The target was the calponin-homology (CH) domain of fimbrin from Saccharomyces cerevisiae.

Target sequence: DMSDSQILKWAQDQVTKGGKNSTIRSFKDQALSNAHFLLDVLNGIAPGYVDYDLVTPGNTEEERYANARLAISIARKLGALIWLVPEDINEVRARLIITFIASLMTLNK

Starting antibody Fv: VH: QVQLQQSGPRLVRPSQTLSLTCAISGDSITSSDVKWSWIRQSPSRGLEWLGRTYYNGRWINDYAVSVKSRITVNPDTSRNQFTLQLNSVTPEDTALYYCARKVESYTVNSFDYWGQGTLVTVSS VL: QSALTQPASVSGSPGQSITISCTGTSSDVLILLPVTWYQQHPDKAPKVLLYYVSSRASGVSSRFSGSKSGNTASLTISGLQAEDQADYHCSSYLEDGQRVFGGGTKLTVL

Here is the predicted structure of the unmutated complex.
Amino acid sequence: DMSDSQILKWAQDQVTKGGKNSTIRSFKDQALSNAHFLLDVLNGIAPGYVDYDLVTPGNTEEERYANARLAISIARKLGALIWLVPEDINEVRARLIITFIASLMTLNK
Amino acid sequence: QVQLQQSGPRLVRPSQTLSLTCAISGDSITSSDVKWSWIRQSPSRGLEWLGRTYYNGRWINDYAVSVKSRITVNPDTSRNQFTLQLNSVTPEDTALYYCARKVESYTVNSFDYWGQGTLVTVSS
Amino acid sequence: QSALTQPASVSGSPGQSITISCTGTSSDVLILLPVTWYQQHPDKAPKVLLYYVSSRASGVSSRFSGSKSGNTASLTISGLQAEDQADYHCSSYLEDGQRVFGGGTKLTVL
């Protein structure tokens, strides 16, 4: 139904709605690896659900994994169907990340 | 320059409510990326985070499990301040109480401004 | 007791290096990733030294450095000076998101 560019625009709009300014160029963007963009999307969807005290800078593999695990945990609490593991985010598996965001889009209904 | 100025009584009787105020200058209580906390310090427990309030499209409060049943932290946007109420105090609540601003970003995560501290004694 | 364990006291002589440890006591090691260190002189509020394990706050001397290995974070003070005599606190988070402080370490400069 929706193109990758439409999904990207929706995700970007959620980031802005939450008062954040992170961006990605595509779902292959390595900036996705630290999960900051995905956490910012979740923050836009559900204000207050992302406790940014728990978010790391993502400068090490361990830090990036922790952020990805947090993003998945929050999405599950919001009722999203989750088809990936933290490593899929860290390795920037675009198809799985697109599916993750598409699952988040259904929560706004 | 951000400054946090505390006020409130220094002596409270057991079973009463401890109430403190933290007035903010040089920043707004609704500023994004900051959270407003109460922290206390005693010789036996060291530093203890008690709770916070902050604005992220709505007012959000979080409280430490140890005091959750007794604590309220309230923002007051018209006076640019926030308060601590701790109900049903006992002598174990005797401590030096601080308010503090927490800055959060992907590059900074710390309590960067603290009030001057208020030593509150709970005694009959 | 605290989920973060610090030695109660450490001591050193001027010019030496000392290290203060902060150890998580359970599987809460993942929560130790956002570790912050504070310095507190008598009768003063804590002052931030390092956040995110090793990032120095503005105006903090490069003599202060931080690291982490496994479930232990460490603060190292090199070139110890008399004014470094203070209490040092670490903080991080439990798995449920609650902020915790270590018990504090009193540094004595001999």
């Amino acid at each position: 139904d929706m193109s990758d560019s439409q999904i990207l625009k929706w995700a970007q709009d959620q980031v802005t709605k939450g008062g954040k300014n992170s961006t990605i160029r595509s779902f292959k963007d390595q900036a996705l690896s630290n999960a900051h963009f995905l956490l910012d999307v979740l923050n836009g969807i559900a204000p207050g659900y992302v406790d940014y005290d728990l978010v790391t800078p993502g400068n090490t593999e361990e830090e990036r994994y922790a952020n990805a695990r947090l993003a998945i945990s929050i999405a599950r609490k919001l009722g999203a169907l989750i088809w990936l593991v933290p490593e899929d985010i860290n390795e920037v598996r675009a198809r799985l990340i697109i599916t993750f965001i598409a699952s988040l889009m259904t929560l706004n209904k | 320059q951000v400054q946090l100025q505390q006020s409130g009584p220094r002596l409270v009787r057991p079973s009463q409510t401890l109430s403190l105020t933290c007035a903010i200058s040089g920043d707004s209580i609704t500023s994004s990326d900051v959270k407003w906390s109460w922290i206390r310090q005693s010789p036996s427990r060291g530093l203890e985070w008690l709770g916070r309030t902050y604005y992220n499209g709505r007012w959000i409060n979080d409280y430490a499990v140890s005091v959750k049943s007794r604590i309220t932290v309230n923002p007051d946007t018209s006076r640019n301040q926030f308060t601590l109420q701790l109900n049903s105090v006992t002598p174990e609540d005797t401590a030096l109480y601080y308010c503090a601003r927490k800055v959060e970003s992907y590059t900074v995560n710390s309590f960067d401004y603290w009030g001057q501290g208020t030593l509150v004694t709970v005694s009959s | 007791q605290s989920a973060l364990t610090q030695p109660a006291s450490v001591s050193g002589s001027p010019g030496q290096s000392i290290t203060i440890s902060c150890t998580g006591t359970s599987s809460d090691v993942l929560i130790l990733l956002p570790v912050t260190w504070y310095q507190q002189h008598p009768d003063k509020a804590p002052k931030v030294l390092l956040y995110y394990v090793s990032s120095r706050a503005s105006g903090v001397s490069s003599r202060f450095s931080g690291s982490k290995s496994g479930n232990t974070a460490s603060l190292t003070i090199s070139g110890l000076q008399a004014e470094d005599q203070a209490d040092y606190h670490c903080s991080s988070y439990l798995e449920d998101g609650q902020r915790v402080f270590g018990g504090g370490t009193k540094l004595t400069v001999l």

All structures and effects described here were computed by prediction, and none was confirmed by experiment.

## Candidate 1: H:R58I

The first edit placed isoleucine in CDR-H2, where H:R58 had hydrogen-bonded to the backbone of P47. (H: and L: mark the heavy and light chains, each numbered sequentially; target residues have no prefix.) Predicted binding was essentially unchanged, so the starting design remained the parent, the best design so far. H:I58 made no stable contact, suggesting that the hydrogen bond contributed little.

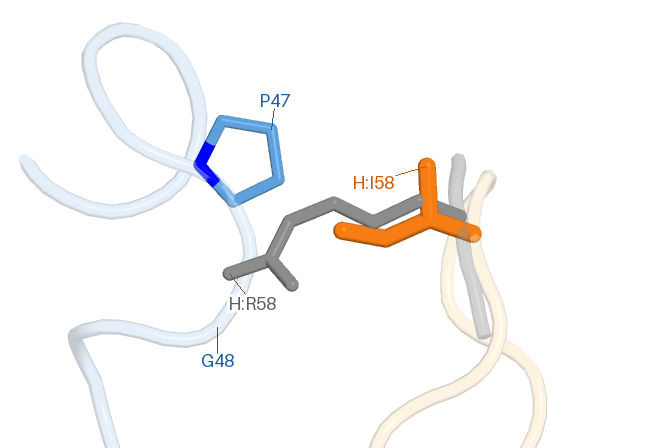
H:R58I beside P47 and G48, with the old side chain in gray, the new one in orange and target residues in blue. Dashes in these pictures mark polar contacts in a single prediction; some don't hold up in repeat predictions, and the text doesn't count them.

## Candidate 2: H:E104S

In CDR-H3, serine replaced a glutamate that lay against Y52 of the target. The edit was predicted to boost binding greatly, and this candidate became the parent. H:S104 still touched Y52, and it also packed against D53 and hydrogen-bonded to it. The gain probably came from both adding a small hydrogen-bond donor and removing a negative charge near that aspartate.

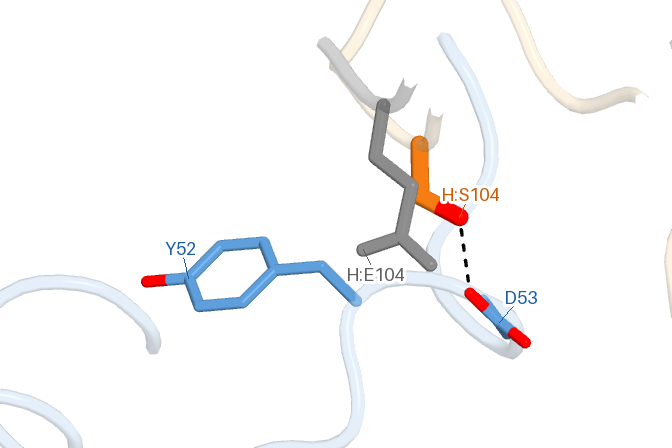
H:E104S with target residues Y52 and D53.

## Candidate 3: H:R52K+L:Y93F

H:R52 in CDR-H2 had formed salt bridges with D51 and D53, while L:Y93 in CDR-L3 had hydrogen-bonded to D53 and rested against D53 and L54. With lysine and phenylalanine in their places, the modelled interaction became much weaker, and neither edit was kept. H:K52 retained both salt bridges, and L:F93 retained the packing without the hydrogen bond. H:D62 also came close to the like-charged D51. The missing hydroxyl, the shorter cation and this repulsion may each have contributed, but their effects could not be separated.

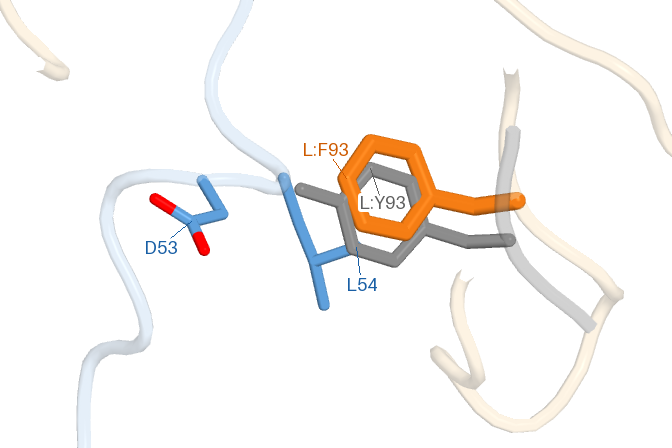
L:Y93F with target residues D53 and L54.

## Candidate 4: H:K102Y

Tyrosine replaced a CDR-H3 lysine that lay against D53 and formed a salt bridge with it. This edit was expected to hurt binding and was dropped. H:Y102 still touched D53 but could not offset its charge, and a new salt bridge from L:R99 to D53 apparently did not compensate.

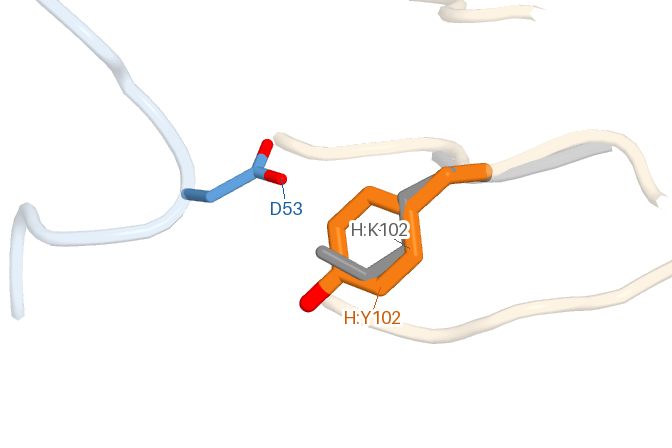
H:K102Y with target residue D53.

## Candidate 5: H:Y106G+L:Y93M

Two tyrosines changed together. H:Y106 in CDR-H3 had nestled against H36, Y52 and V55, hydrogen-bonding to D40 and the H36 backbone, while L:Y93 had engaged D53 and L54. The candidate was predicted to bind worse, and the parent stood. H:G106 only grazed the target, and L:M93 kept its packing but lost the hydrogen bond to D53. L:R99 gained salt bridges with D51 and D53. Losing the large ring at H:106 was a plausible cause, although neither edit was isolated.

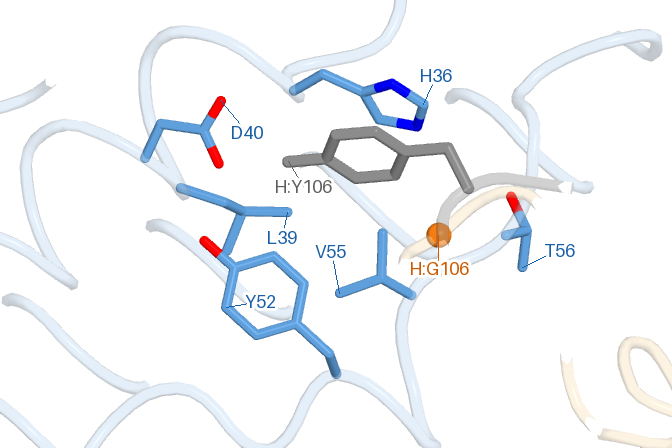
H:Y106G among target residues H36, L39, D40, Y52, V55 and T56.

## Candidate 6: L:Y52F

This edit removed the hydroxyl from a CDR-L2 tyrosine that hydrogen-bonded to the V55 backbone and touched T56 and P57. It was predicted to improve binding and was carried forward. L:F52 kept only the P57 contact, while H:K35 gained packing against D53. The contacts did not readily explain the gain, though the hydroxyl may have cost more to strip of water than its bond repaid.

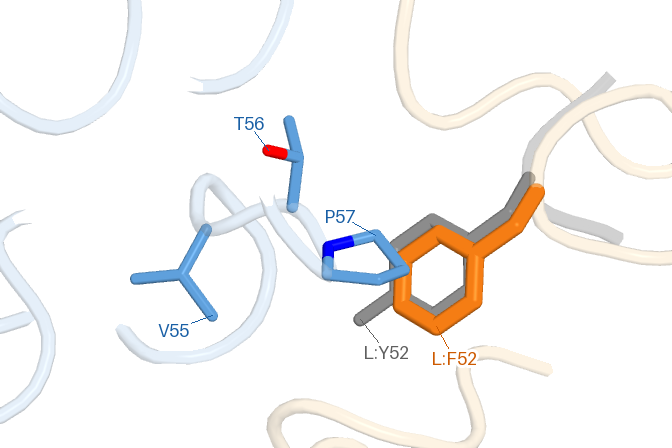
L:Y52F with target residues V55, T56 and P57.

## Candidate 7: L:Y93R

Arginine took the place of the CDR-L3 tyrosine that covered D53 and L54 and hydrogen-bonded to D53. The modelled interaction weakened, so the edit was set aside. Despite its charge, L:R93 formed no salt bridge with D53, instead touching L54 and bonding to its backbone. H:K35 lost its salt bridge to D53, and both it and H:K102 lost packing there, suggesting that another cation disturbed an already crowded network.

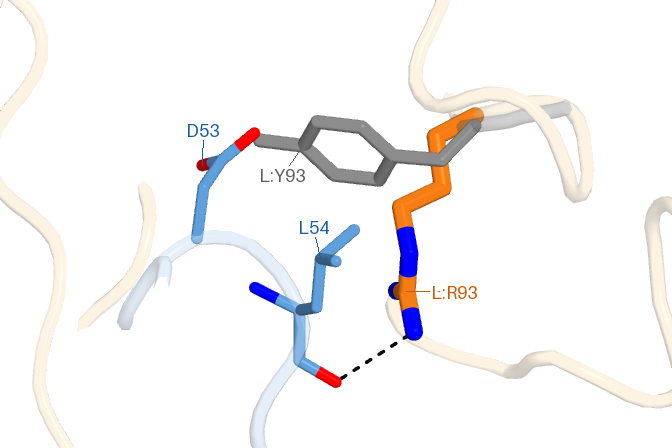
L:Y93R with target residues D53 and L54.

## Candidate 8: H:S104Y

The CDR-H3 serine that touched and hydrogen-bonded to D53 was enlarged to tyrosine. This was predicted to impair binding, and serine stayed. H:Y104 leaned on the target's Y52 and no longer engaged D53, probably because its hydroxyl sat too far from the backbone to reproduce the serine's bond.

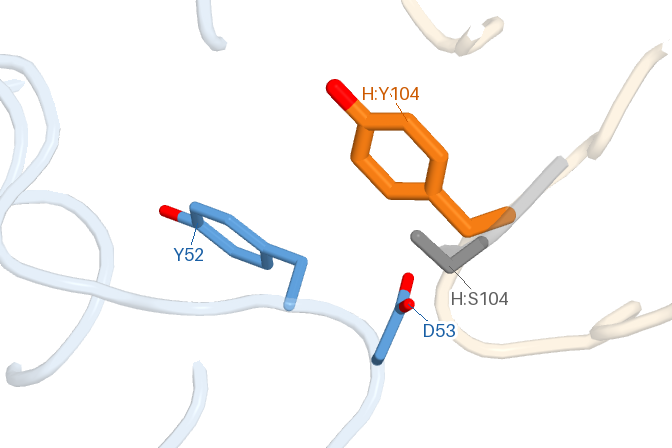
H:S104Y with target residues Y52 and D53.

## Candidate 9: H:S104L

The same serine, a hydrogen-bond partner of D53, next became leucine. The edit was predicted to diminish binding and was not retained. H:L104 contacted Y52 and D53 without a hydrogen bond, and H:K35 lost its salt bridges to D51 and D53. Nonpolar bulk seemed poorly suited to this charged patch.

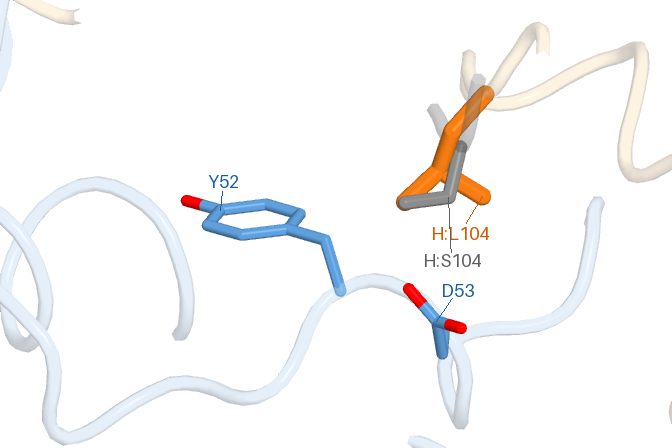
H:S104L with target residues Y52 and D53.

## Candidate 10: H:Y106L

Leucine replaced the CDR-H3 tyrosine that lay against H36, D40, Y52 and V55 and hydrogen-bonded to the first two. The candidate was predicted to bind worse than the parent and was discarded. H:L106 reached only H36 and Y52 and formed neither bond. A branched aliphatic side chain probably covered this surface less fully than a flat ring.

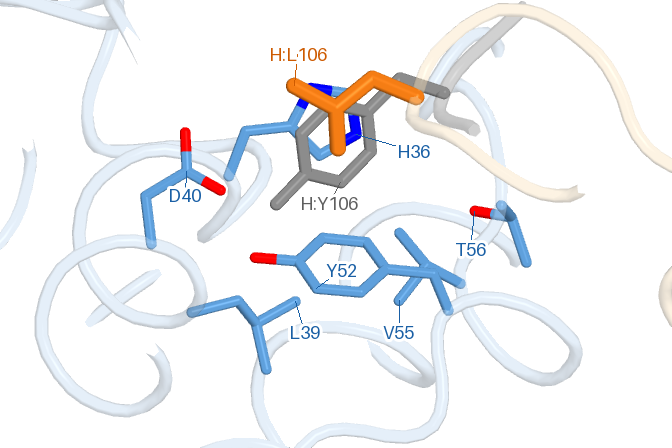
H:Y106L among target residues H36, L39, D40, Y52, V55 and T56.

## Candidate 11: H:R58L

In CDR-H2, the arginine bonded to the P47 backbone was exchanged for leucine. The edit was expected neither to help nor to hurt, and the parent was kept. H:L58 rested against P47 without the hydrogen bond. Together with the isoleucine result, this suggested a tolerant position at the rim of the interface.

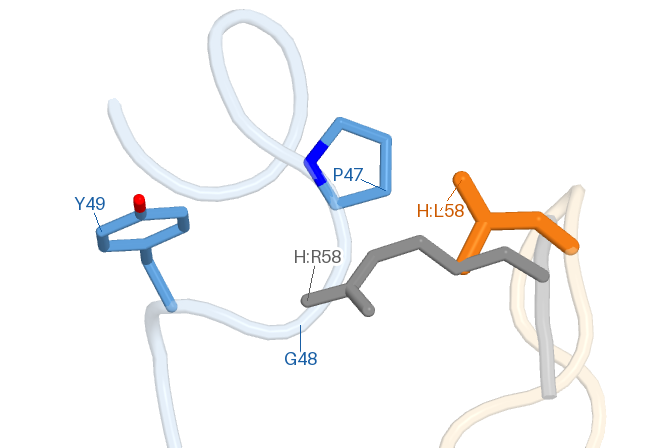
H:R58L with target residues P47, G48 and Y49.

## Candidate 12: H:R52Y

Tyrosine replaced the CDR-H2 arginine that paired with D51 and D53. The modelled interaction stayed about as strong, and the parent did not change. H:Y52 merely brushed D53, both salt bridges disappeared, and L:Y93 lost its hydrogen bond to D53, while H:S104 gained contact with the target's Y52. The contacts did not explain this tolerance, which cautioned against blaming the lost L:Y93 bond alone for candidate 3.

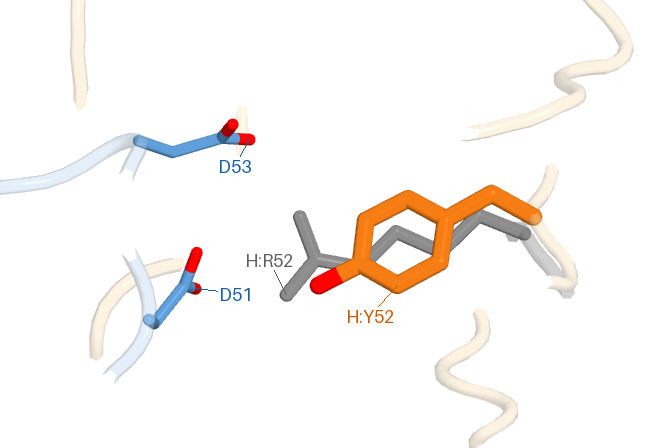
H:R52Y with target residues D51 and D53.

## Candidate 13: H:S104G+L:F52Y

These edits removed the serine side chain bonded to D53 and restored tyrosine where L:F52 touched P57. Together they were predicted to impair binding severely, and both were rejected. H:G104 made only glancing contact with Y52 and D53, L:Y52 regained its bond to the V55 backbone, and H:Y106 lost packing against D40. Both edits probably contributed, since tyrosine at L:52 had already compared poorly with phenylalanine, and glycine had no hydroxyl to offer D53.

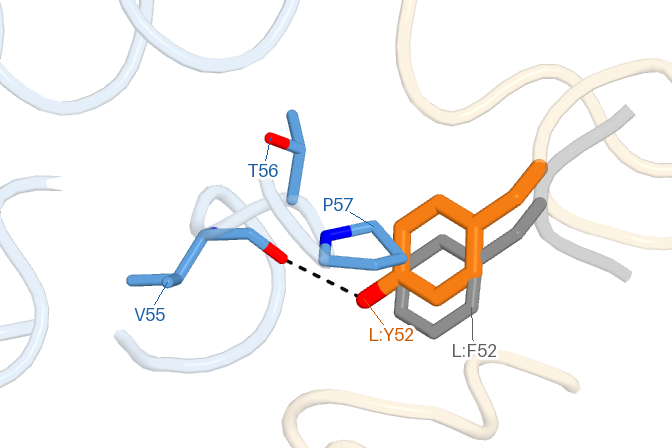
L:F52Y with target residues V55, T56 and P57.

## Candidate 14: L:P34L+L:R99L

Leucines replaced a CDR-L1 proline that scarcely reached D53, L54 and V55 and a CDR-L3 arginine that formed a salt bridge with D53. The modelled interaction grew stronger, making this candidate the parent. L:L34 settled against L54, L:L33 gained contact with E63, and L:L99 made no lasting contact. The added hydrophobic packing may have helped, and the arginine may have been redundant among the cations around D53, but neither edit could be credited alone.

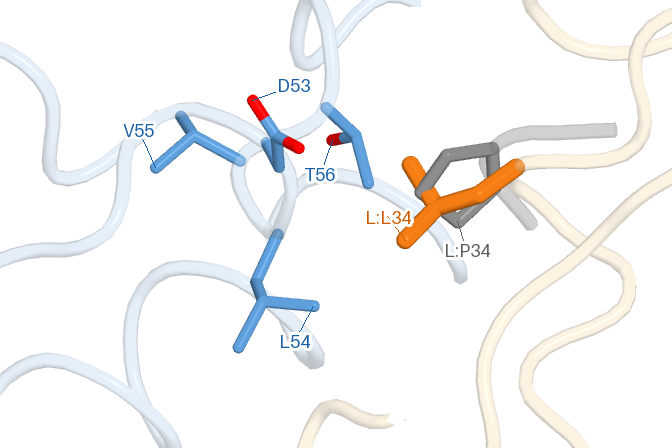
L:P34L with target residues D53, L54, V55 and T56.

## Candidate 15: H:Y106F

This edit removed the hydroxyl through which H:Y106 bonded to D40 and the H36 backbone. Predicted binding held steady, and the parent kept its tyrosine. H:F106 lost both hydrogen bonds but preserved the packing against H36, D40, Y52 and V55. Set beside the leucine result, this implied that the ring mattered more than the hydroxyl.

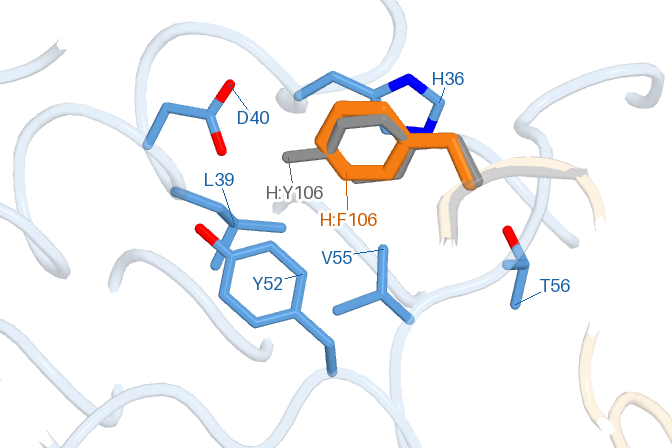
H:Y106F among target residues H36, L39, D40, Y52, V55 and T56.

## The resulting design

The best design was candidate 14, which carried H:E104S+L:P34L+L:Y52F+L:R99L and was predicted to bind far better than the starting Fv, with a confidently modelled interface.

Final sequence: VH: QVQLQQSGPRLVRPSQTLSLTCAISGDSITSSDVKWSWIRQSPSRGLEWLGRTYYNGRWINDYAVSVKSRITVNPDTSRNQFTLQLNSVTPEDTALYYCARKVSSYTVNSFDYWGQGTLVTVSS VL: QSALTQPASVSGSPGQSITISCTGTSSDVLILLLVTWYQQHPDKAPKVLLYFVSSRASGVSSRFSGSKSGNTASLTISGLQAEDQADYHCSSYLEDGQLVFGGGTKLTVL

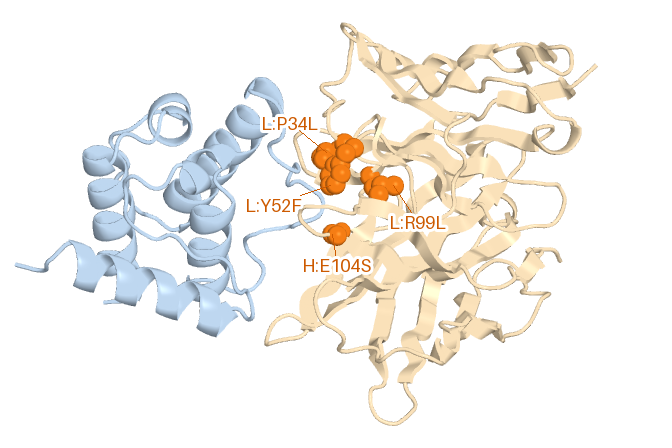
The whole final complex, with the target in pale blue, the binder in pale orange and side chains that differ from the start as orange spheres.

The predictions favored a binder organized around the target's D51 and D53. H:K35, H:R52 and H:K102 supplied positive charge, although tyrosine was tolerated at H:52. Serine was the best residue tried at H:104, as was tyrosine at L:93. Around this polar center, the preferred designs had an aromatic ring at H:106, phenylalanine at L:52 against P57, and leucine at L:34 against L54, tested only together with leucine at L:99. H:58 was permissive, and the outlying salt bridges from H:D33 to K20, L:K68 to E62 and L:E95 to R69 persisted but were never tested. The predictions disfavored acidic or bulky residues at H:104, loss of the ring at H:106, tyrosine at H:102 or L:52, arginine at L:93, and the seemingly conservative pair H:R52K+L:Y93F.